The surface at stake is a patch of a bacterial DNA-binding-type protein, the HTH-type transcriptional regulator SarZ from Lebetimonas; the sequence shown may be one domain of it. The patch joins a loop to the faces of neighbouring helices, and it mixes greasy, polar and charged side chains. The binder is an antibody Fv, with a heavy chain (HC) and a light chain (LC), and residues are numbered sequentially along each chain as shown. All structures and outcomes here are computed by a structure prediction model, not measured in a laboratory.

Target: MNLDIESFISLKLSNTLNTMRKVFNKAILEYDISSEQYIVLKLINEKKLTPTKIADILNKDKAAITRFINALEHKKLIKKENFIDKRSYKIVITEKGKTVLKDIDNIVLKFRKKIEKNISKEKIECLFEVLAKIEKIMKD

Starting design: VH: EVQLQQSGPELVKPGASVKMSCKASGYNFTKYEMHWVKQKPGQGLEWIGYIYPGDGDTKYNEKFKGKATLTSDKSSSTAYMELSSLTSEDSAVYYCARESSLAYWGQGTLVTVSA VL: DIVMTQSPATLSVTPGDRVSLSCRASQSVVDELHWYRQKSHESPRLLIKYANMLMSGIPSRFSGSGSGSDFTLSINSVEPEDVGVYYCQNDDGGVITFGSGTKLEIK

Predicted structure:
């Protein structure tokens, strides 16, 4: 009758993520962007990364990240800047992208404040530590 | 509120041309692509192309190159589609739809090509 | 060129049933996948964008899932007003492709 503890943990994480995603999706409906595209846009703004590095950070394959980047470029939220050698480029956010990012960041901040009013900083920090540990354990 | 109002139904002869309109309101017409979609009776949706009214840029489905011509008039916030060399295969309802995942659609313009 | 394949072509159900409509892309579209319903004599209506983002005013019984090349629209308790044809749609750099549609009928 008792479930495997790992299965129980993963179910709780999945349900929590699904709930947060639904609320967030409603909040960003007016923007022409998915929640995952927003995360990629945010990383581009903060780091000026290659597709390979973004894929590593998000634990996704490079082909998926390349398609996200192409979608963002079509929406004119990012642009590619070629280096002189033409064998490499970097990805930079546009002014339109900065505006969208700022607006959605404000929405994220409102959700974060709501969580912080009801859950102490110490518990949130503990949660992050536990999640990082679980991830490391599962990779070993 | 965003609205797309299309011109009325057209009854036309084979070999003729027809030009239909899609009047936009409730948003900045120049900042969003306007897409056109064909639907034959009892059949699915077929993308024709788009125009970006801000600069007049167009893109067409290869199937409709030479058949459809997309234009727009910024001053009246109206997009147009002209269909040329009409045949019975062009009899359909034609929709305009505004980008942002095509969230806004006109009511459709019925074109009937009859000998 | 991306081909969108929907199945089944027709789905006949009883009110209250849980249903799933399938859409498969010929190559990965990641999350550029959108769902529409077209009722008889009406324009298509966007239900879900980016695979899983439910549009305002669409009942919560509708949900979308999937990524990459395999996508599902689910209705957890079908109601009579849900009859119509459901289309999936990909946007590839402004080039739009629709699936062939799934007709949802009430028995």
């Amino acid at each position: 009758m008792n479930l495997d503890i790992e299965s129980f943990i993963s179910l709780k994480l999945s349900n929590t993520l699904n709930t947060m995603r639904k609320v967030f999706n409603k909040a960003i409906l007016e923007y022409d962007i998915s929640s995952e595209q927003y995360i990629v846009l945010k990383l581009i703004n903060e780091k000026k990364l290659t597709p390979t590095k973004i894929a590593d950070i998000l634990n996704k394959d490079k082909a998926a990240i390349t398609r996200f980047i192409n979608a963002l470029e079509h929406k004119k939220l990012i642009k590619k800047e070629n280096f002189i050698d033409k064998r490499s480029y970097k990805i930079v956010i546009t002014e339109k992208g900065k505006t969208v990012l700022k607006d959605i960041d404000n929405i994220v901040l409102k959700f974060r404040k709501k969580i912080e009013k009801n859950i102490s900083k110490e518990k949130i920090e503990c949660l992050f530590e536990v999640l990082a540990k679980i991830e490391k354990i599962m990779k070993d | 509120e965003v609205q797309l109002q299309q011109s009325g139904p057209e009854l036309v002869k084979p070999g003729a041309s027809v030009k239909m309109s899609c009047k936009a309101s409730g948003y900045n017409f120049t900042k969003y692509e306007m897409h056109w979609v064909k639907q034959k009776p009892g059949q699915g949706l077929e993308w024709i192309g788009y125009i970006y009214p801000g600069d007049g840029d167009t893109k067409y489905n290869e199937k409709f190159k030479g058949k459809a011509t997309l234009t727009s008039d910024k001053s009246s916030s109206t997009a147009y589609m002209e269909l040329s060399s009409l045949t019975s295969e062009d009899s359909a309802v034609y929709y305009c739809a505004r980008e942002s995942s095509l969230a806004y659609w006109g009511q459709g313009t019925l074109v009937t090509v009859s000998a | 060129d991306i081909v969108m394949t929907q199945s089944p072509a027709t789905l006949s159900v009883t009110p209250g049933d849980r249903v799933s409509l399938s859409c498969r892309a010929s190559q990965s579209v990641v999350d550029e996948l959108h769902w529409y319903r077209q009722k008889s004599h009406e324009s298509p209506r966007l239900l879900i964008k980016y695979a899983n983002m439910l549009m305002s005013g669409i009942p919560s019984r509708f949900s979308g899932s999937g990524s990459g090349s395999d996508f599902t629209l689910s209705i957890n308790s079908v109601e009579p007003e849900d009859v119509g044809v459901y289309y999936c749609q990909n946007d590839d750099g402004g080039v739009i492709t629709f699936g062939s549609g799934t007709k949802l009928e009430i028995k």

In the starting model the light chain does most of the work. LC Tyr50 sits on target Asp32, Ile33 and Ser34 and hydrogen-bonds to Asp32 and Lys75. LC Asp31 hydrogen-bonds to target Ser34 and Gln37, LC Glu32 pairs with target Lys75, and LC Val30 rests on target Ala64, Arg67 and Phe68. The heavy chain contributes little beyond HC Glu99, an acid placed close to acidic target Asp32. Each variant below alters the current lead, which is at first this starting design.

The first variant makes two changes in the second light-chain loop (CDR-L2): LC Tyr50Pro and LC Leu54Arg. Tyr50 has the rich set of contacts just described, while Leu54 only grazes target Leu29. Are LC Tyr50Pro and LC Leu54Arg together harmful or helpful?

Result: Harmful, apparently, and by a large margin in the prediction. The model finds no settled placement for either new residue, so no replacement contacts can be read. Proline has neither the ring nor the hydroxyl of tyrosine, which may explain part of the loss, but the pair doesn't separate the two changes. The current lead stays as it is.

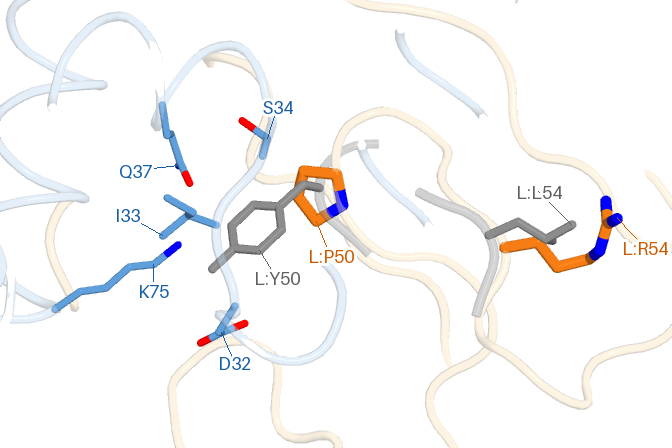
LC Tyr50Pro and LC Leu54Arg near target Asp32, Ile33, Ser34, Gln37 and Lys75, with the old side chains in gray, the new ones in orange and the target's residues in blue. These views use one predicted model apiece and draw its polar contacts as dashes; some don't hold up in repeat predictions, and the text doesn't count them.

Next come HC Ser100Asp, in CDR-H3, and LC Gly93Ala, in CDR-L3. Ser100 lies near target Asp32 with little real contact; Gly93 hydrogen-bonds through its backbone to target His74. Following HC Ser100Asp and LC Gly93Ala, how does the binder compare with the current lead in its binding to the target?

Result: It is predicted to bind much worse. Neither new residue is placed with confidence. An added acid near acidic Asp32 could be unwelcome, but the contacts don't settle the matter, and neither change can be blamed alone. The lead is unchanged.

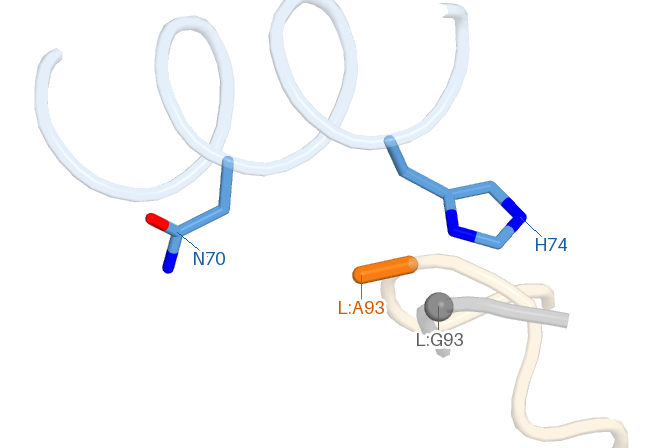
LC Gly93Ala beside target Asn70 and His74.

The third variant carries LC Leu54Glu and LC Asn90Leu. Leu54 still only skims target Leu29, and Asn90, in CDR-L3, has no steady contact with the target. Gain, loss or no change from LC Leu54Glu with LC Asn90Leu?

Result: Gain, by prediction. Glu54 forms a salt bridge with target Lys22, a match of opposite charges that plausibly helps. Leu90 still touches nothing steadily. Nearby, LC Asn52 adds a backbone hydrogen bond to target Asn25, while LC Met53 no longer packs against target Ser34. The two changes arrive together, so Glu54's share remains an inference. Both are carried forward in the new current lead.

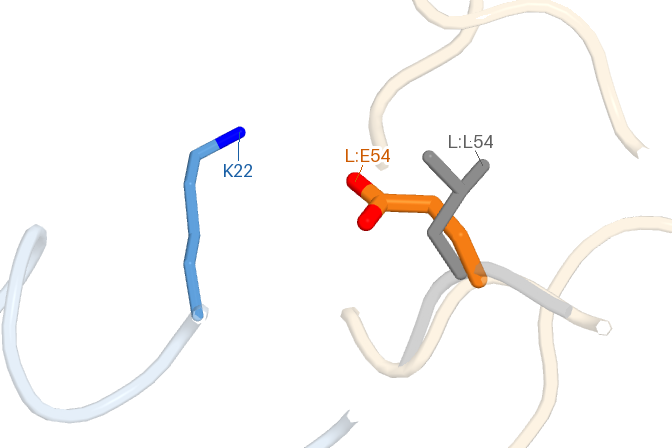
LC Leu54Glu beside target Lys22.

Now LC Lys49His and LC Met53Tyr are made together. Lys49, a framework residue, uses its side chain to hydrogen-bond to the backbone of target Leu29. Met53, in CDR-L2, packs against target Asn25, Ile28 and Leu29. Classify the effect of LC Lys49His plus LC Met53Tyr on interface affinity: enhancing, neutral, or detrimental?

Result: Detrimental, with a large predicted drop. The model settles on no position for either residue. Tyrosine is bulkier and more rigid than methionine, so it may fit this spot poorly, though the histidine could be equally at fault. The current lead stands.

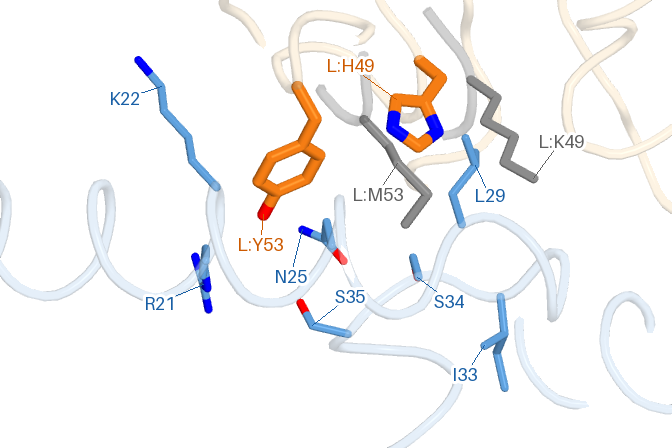
LC Met53Tyr and LC Lys49His near target Arg21, Lys22, Asn25, Leu29, Ile33, Ser34 and Ser35.

LC Gly93Ala returns, this time by itself and on the newer lead. Gly93 still offers its backbone hydrogen bond to target His74 and has no side chain to add. Could LC Gly93Ala boost the binder's affinity for the target?

Result: Yes, it likely boosts binding, according to the model. Ala93 keeps the backbone hydrogen bond and also packs against target Asn70 and His74. The small methyl group probably supplies that extra contact. Because this change stands alone, the gain belongs to it, at least on this lead; its poor showing alongside HC Ser100Asp came on an earlier one. Ala93 joins the current lead.

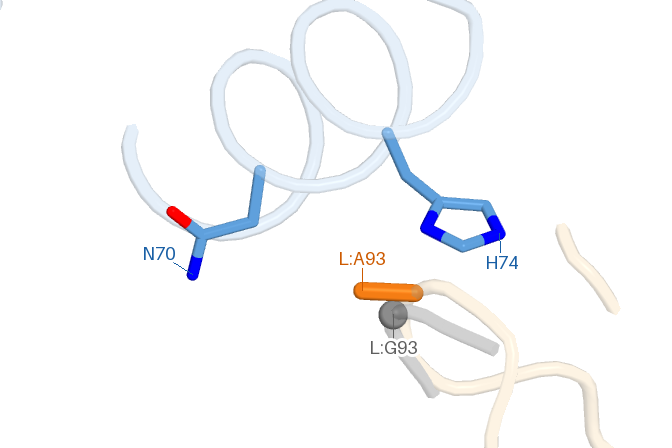
LC Gly93Ala beside target Asn70 and His74.

The following variant combines LC Tyr50Trp with LC Gly94Lys. Tyr50 hydrogen-bonds to target Asp32 and Lys75 and packs on Asp32, Ile33 and Ser34; Gly94, in CDR-L3, makes only slight contact with target His74. Categorise LC Tyr50Trp with LC Gly94Lys: affinity-enhancing, affinity-reducing, or affinity-neutral.

Result: Affinity-reducing, strongly so in the prediction. Neither new side chain has a dependable position. Tryptophan keeps an aromatic ring but is larger and lacks tyrosine's hydroxyl, so a poorer fit is plausible; the lysine's part can't be separated. The lead is kept.

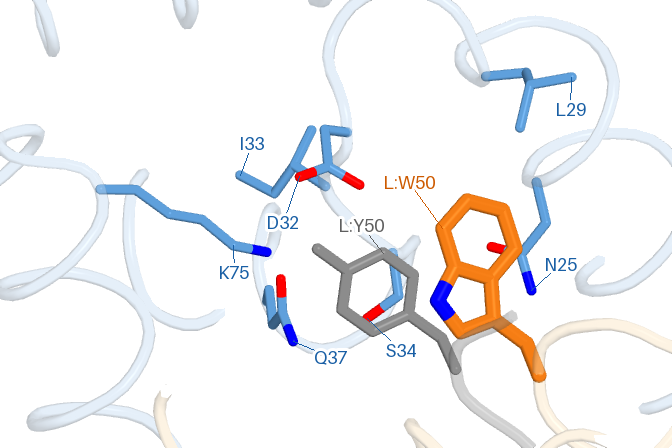
LC Tyr50Trp near target Asn25, Leu29, Asp32, Ile33, Ser34, Gln37 and Lys75.

A single change follows: LC Asp31Arg, in CDR-L1. Asp31 hydrogen-bonds to target Ser34 and Gln37 and packs on Phe68, although its negative charge lies close to that of target Glu36. Is LC Asp31Arg harmful or helpful?

Result: Harmful, apparently, with a large predicted loss. One might hope that arginine would pair with Glu36, but no such contact appears. Instead Arg31 lies near target Arg21, where like charges probably repel, and Asp31's former contacts are gone. LC Asn52 also loses its hydrogen bond to target Asn25. The current lead is retained.

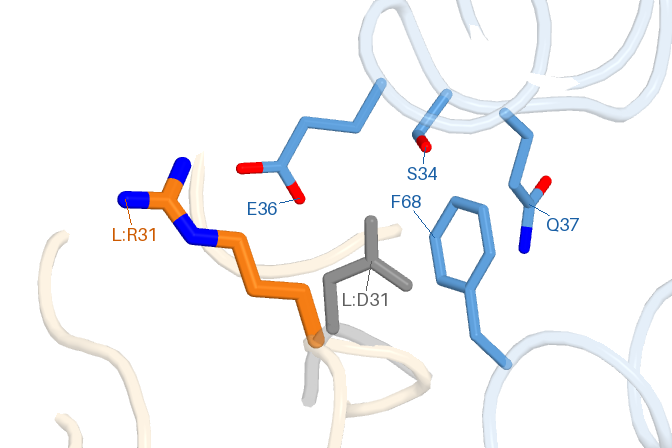
LC Asp31Arg near target Ser34, Glu36, Gln37 and Phe68.

Attention moves to the heavy chain and HC Tyr52Asp, in CDR-H2. Tyr52 has no steady contact with the target. Following HC Tyr52Asp, how does the binder compare with the current lead in its binding to the target?

Result: It is predicted to bind comparably. Asp52 does form a salt bridge with target Lys76, yet the overall prediction hardly moves. Perhaps a charge pair here adds little by itself; the contacts don't say why. The change is not carried forward at this point.

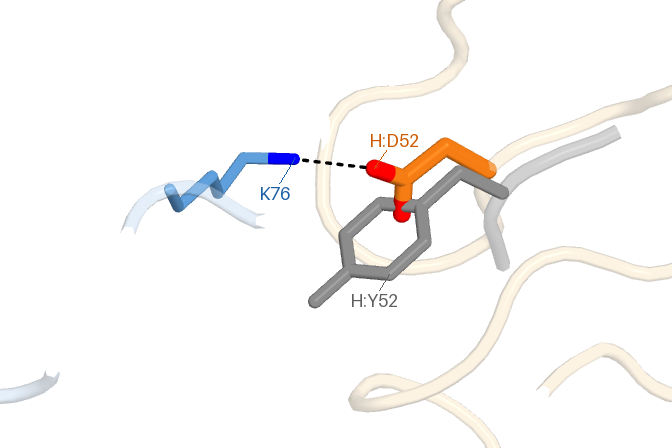
HC Tyr52Asp beside target Lys76.

Two conservative changes come next, HC Tyr50Phe in CDR-H2 and LC Val30Leu in CDR-L1. HC Tyr50 packs against target His74, and LC Val30 packs on target Ala64, Arg67 and Phe68. Gain, loss or no change from HC Tyr50Phe with LC Val30Leu?

Result: Loss, in the model's estimate. Phe50 still packs on His74, while Leu30 keeps Ala64 and Phe68 but drops Arg67. Leucine's different size and shape may suit this spot less well than valine's, though the missing hydroxyl on the heavy chain could also matter. The current lead remains.

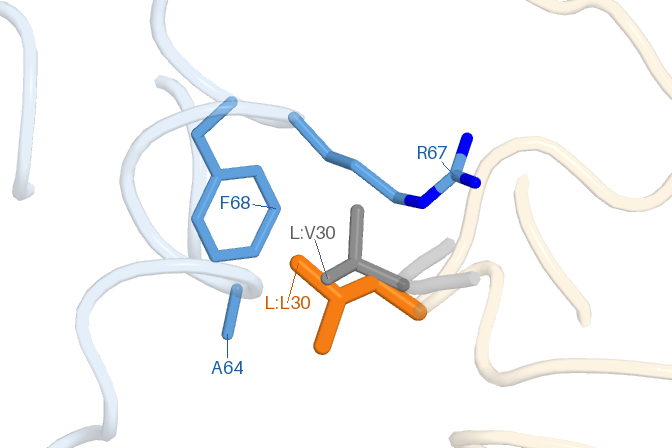
LC Val30Leu near target Ala64, Arg67 and Phe68.

HC Ser100Arg and LC Asp31Ala are then tried together. In the current lead HC Ser100 hydrogen-bonds to target Asp32 and packs on it, and LC Asp31 makes its contacts with Ser34, Gln37 and Phe68. Classify the effect of HC Ser100Arg plus LC Asp31Ala on interface affinity: enhancing, neutral, or detrimental?

Result: Detrimental, by prediction. Arg100 gains a salt bridge with target Asp32 but also lies near positively charged Lys96. Ala31 makes only marginal contact, with Glu36. Alanine can't replace aspartate's side-chain hydrogen bonds, a likely cost that the new salt bridge doesn't cover. The lead carries on unaltered.

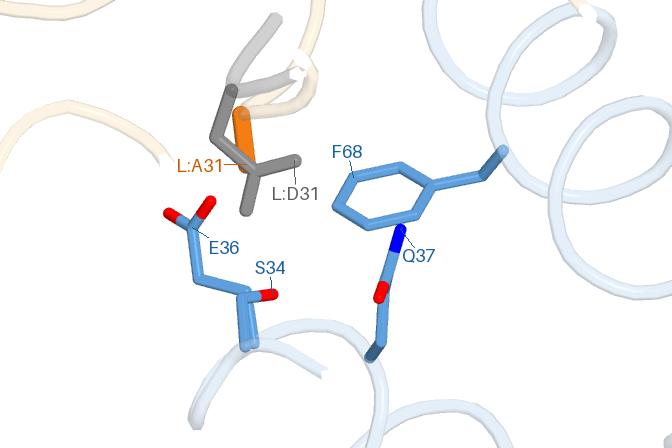
LC Asp31Ala near target Ser34, Glu36, Gln37 and Phe68.

HC Ser100Asp reappears, now with LC Val29Trp in CDR-L1. Ser100 hydrogen-bonds to and packs on target Asp32; Val29 lightly brushes target Arg67. Could HC Ser100Asp with LC Val29Trp boost the binder's affinity for the target?

Result: No, binding likely stays level. Asp100 still packs on Asp32 but loses the hydrogen bond, while Trp29 packs on Arg67 and HC Glu99 no longer sits close to Asp32. These shifts may offset one another. HC Ser100Asp is therefore not ruinous in every setting, despite its earlier failure in company. The current lead is kept.

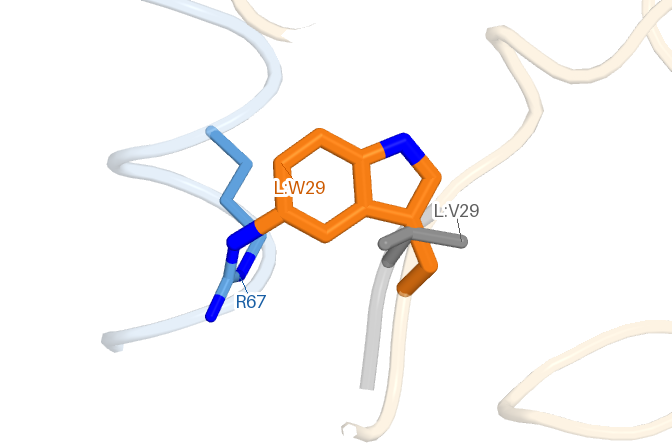
LC Val29Trp beside target Arg67.

The twelfth variant pairs LC Asp31Leu with LC Met53Tyr. Asp31 again contributes its hydrogen bonds to target Ser34 and Gln37, and Met53 packs on target Asn25, Ile28 and Leu29. Categorise LC Asp31Leu with LC Met53Tyr: affinity-enhancing, affinity-reducing, or affinity-neutral.

Result: Affinity-reducing, with a large predicted fall. Both new residues lack a trustworthy position. Leucine can't make the side-chain hydrogen bonds of aspartate, a probable contributor, but tyrosine's added bulk at position 53 is also suspect. The lead does not change.

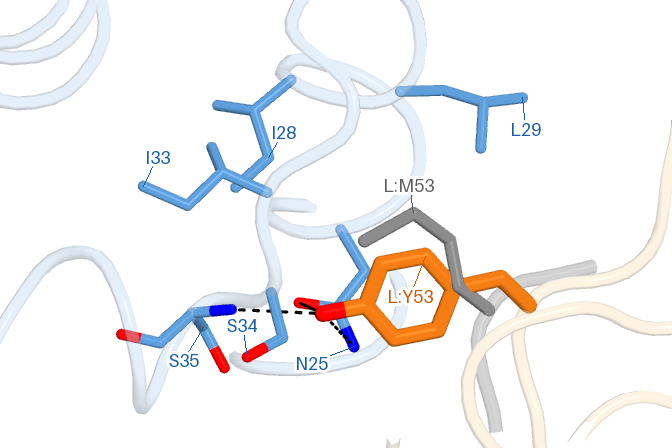
LC Met53Tyr near target Asn25, Ile28, Leu29, Ile33, Ser34 and Ser35.

Four changes now come at once: HC Glu33Tyr in CDR-H1, HC Tyr52Asp in CDR-H2, HC Glu99Ala in CDR-H3 and LC Val29Ile in CDR-L1. HC Glu33 hydrogen-bonds to and packs on target His74, HC Tyr52 has no steady contact, HC Glu99 sits near like-charged Asp32, and LC Val29 just reaches Arg67. Is this set harmful or helpful?

Result: Helpful, apparently, in the prediction. Tyr33 packs on His74 and its side chain hydrogen-bonds to that residue's backbone. Asp52 forms a salt bridge with target Lys76, and so does the unchanged HC Asp55. Ala99 makes no steady contact, and Ile29 still makes only light contact with Arg67. LC Ala93 gives up its packing on His74. Better charge matching may contribute, but Tyr52Asp alone was neutral, and nothing isolates the other three. All four enter the current lead.

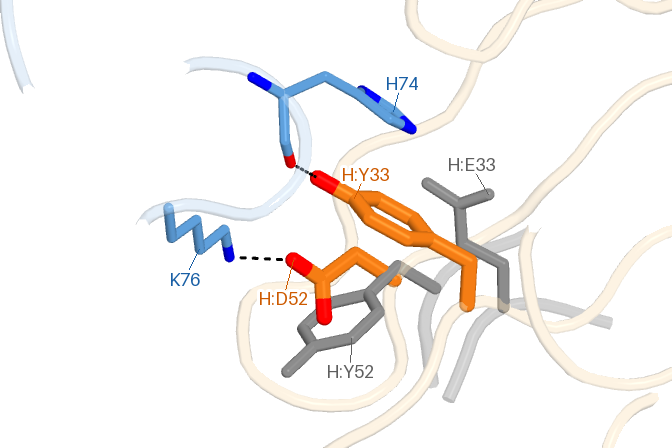
HC Glu33Tyr and HC Tyr52Asp beside target His74 and Lys76.

The last variant makes HC Ser100Arg, LC Ser28Thr, LC Tyr50Asn and LC Asn52Asp. Ser100 hydrogen-bonds to target Asp32; LC Ser28 makes a backbone hydrogen bond to Arg67; Tyr50 keeps its broad contacts with Asp32, Ile33, Ser34 and Lys75; and Asn52 hydrogen-bonds to Asn25. Following these four changes, how does the binder compare with the current lead in its binding to the target?

Result: It is predicted to bind much worse. Arg100 pairs with Asp32 but sits near Lys96, Thr28 preserves the backbone bond, and Asp52 adds a salt bridge with Arg21 while still reaching Asn25. Asn50, however, packs only on Ser34, and LC Glu32 loses its packing on Ala71. The lost aromatic ring at position 50 is a plausible main cost, though the set leaves this unproven.

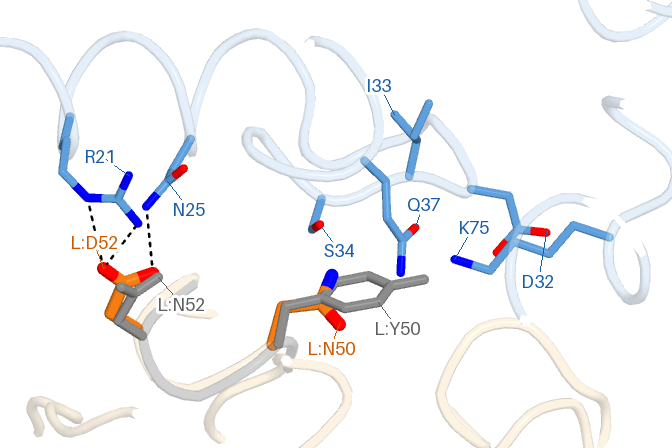
LC Tyr50Asn and LC Asn52Asp near target Arg21, Asn25, Asp32, Ile33, Ser34, Gln37 and Lys75.

The best design overall is thus the lead set by the four-change variant with HC Glu33Tyr. It is predicted to be far better than the starting design, with a confidently modelled interface, though whether it really binds is unknown.

Final design: VH: EVQLQQSGPELVKPGASVKMSCKASGYNFTKYYMHWVKQKPGQGLEWIGYIDPGDGDTKYNEKFKGKATLTSDKSSSTAYMELSSLTSEDSAVYYCARASSLAYWGQGTLVTVSA VL: DIVMTQSPATLSVTPGDRVSLSCRASQSIVDELHWYRQKSHESPRLLIKYANMEMSGIPSRFSGSGSGSDFTLSINSVEPEDVGVYYCQLDDAGVITFGSGTKLEIK

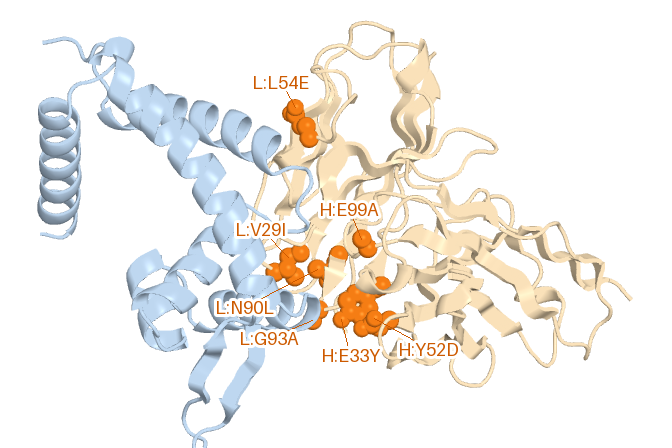
The whole final complex, with the target in pale blue, the binder in pale orange and the side chains that differ from the start as orange spheres.

What, then, does this target want from a binder? The predictions favor a light chain that carries the core. At LC position 50 they favor tyrosine, which combines a ring with hydrogen bonding at Asp32 and Lys75; proline, tryptophan and asparagine all accompany large losses, though never alone. At LC 31 they favor aspartate: arginine alone is strongly unfavorable, and alanine and leucine appear only in losing pairs. Methionine looks preferable to tyrosine at LC 53, and valine to leucine at LC 30, both with the doubt that comes from paired changes.

Around this core, the predictions favor acids where the target shows lysines: LC Glu54 by Lys22, and HC Asp52 and Asp55 by Lys76, remembering that Asp52 alone brings no gain. A small alanine at LC 93 is the clearest single improvement. HC Tyr33 suits His74 in the model, but its own share is untested. Near target Asp32, serine at HC 100 remains the safest choice: arginine appears only in losing sets, and aspartate is at best neutral. Above all, a new salt bridge is no guarantee of tighter predicted binding, especially when it comes with the loss of a well-fitted core residue.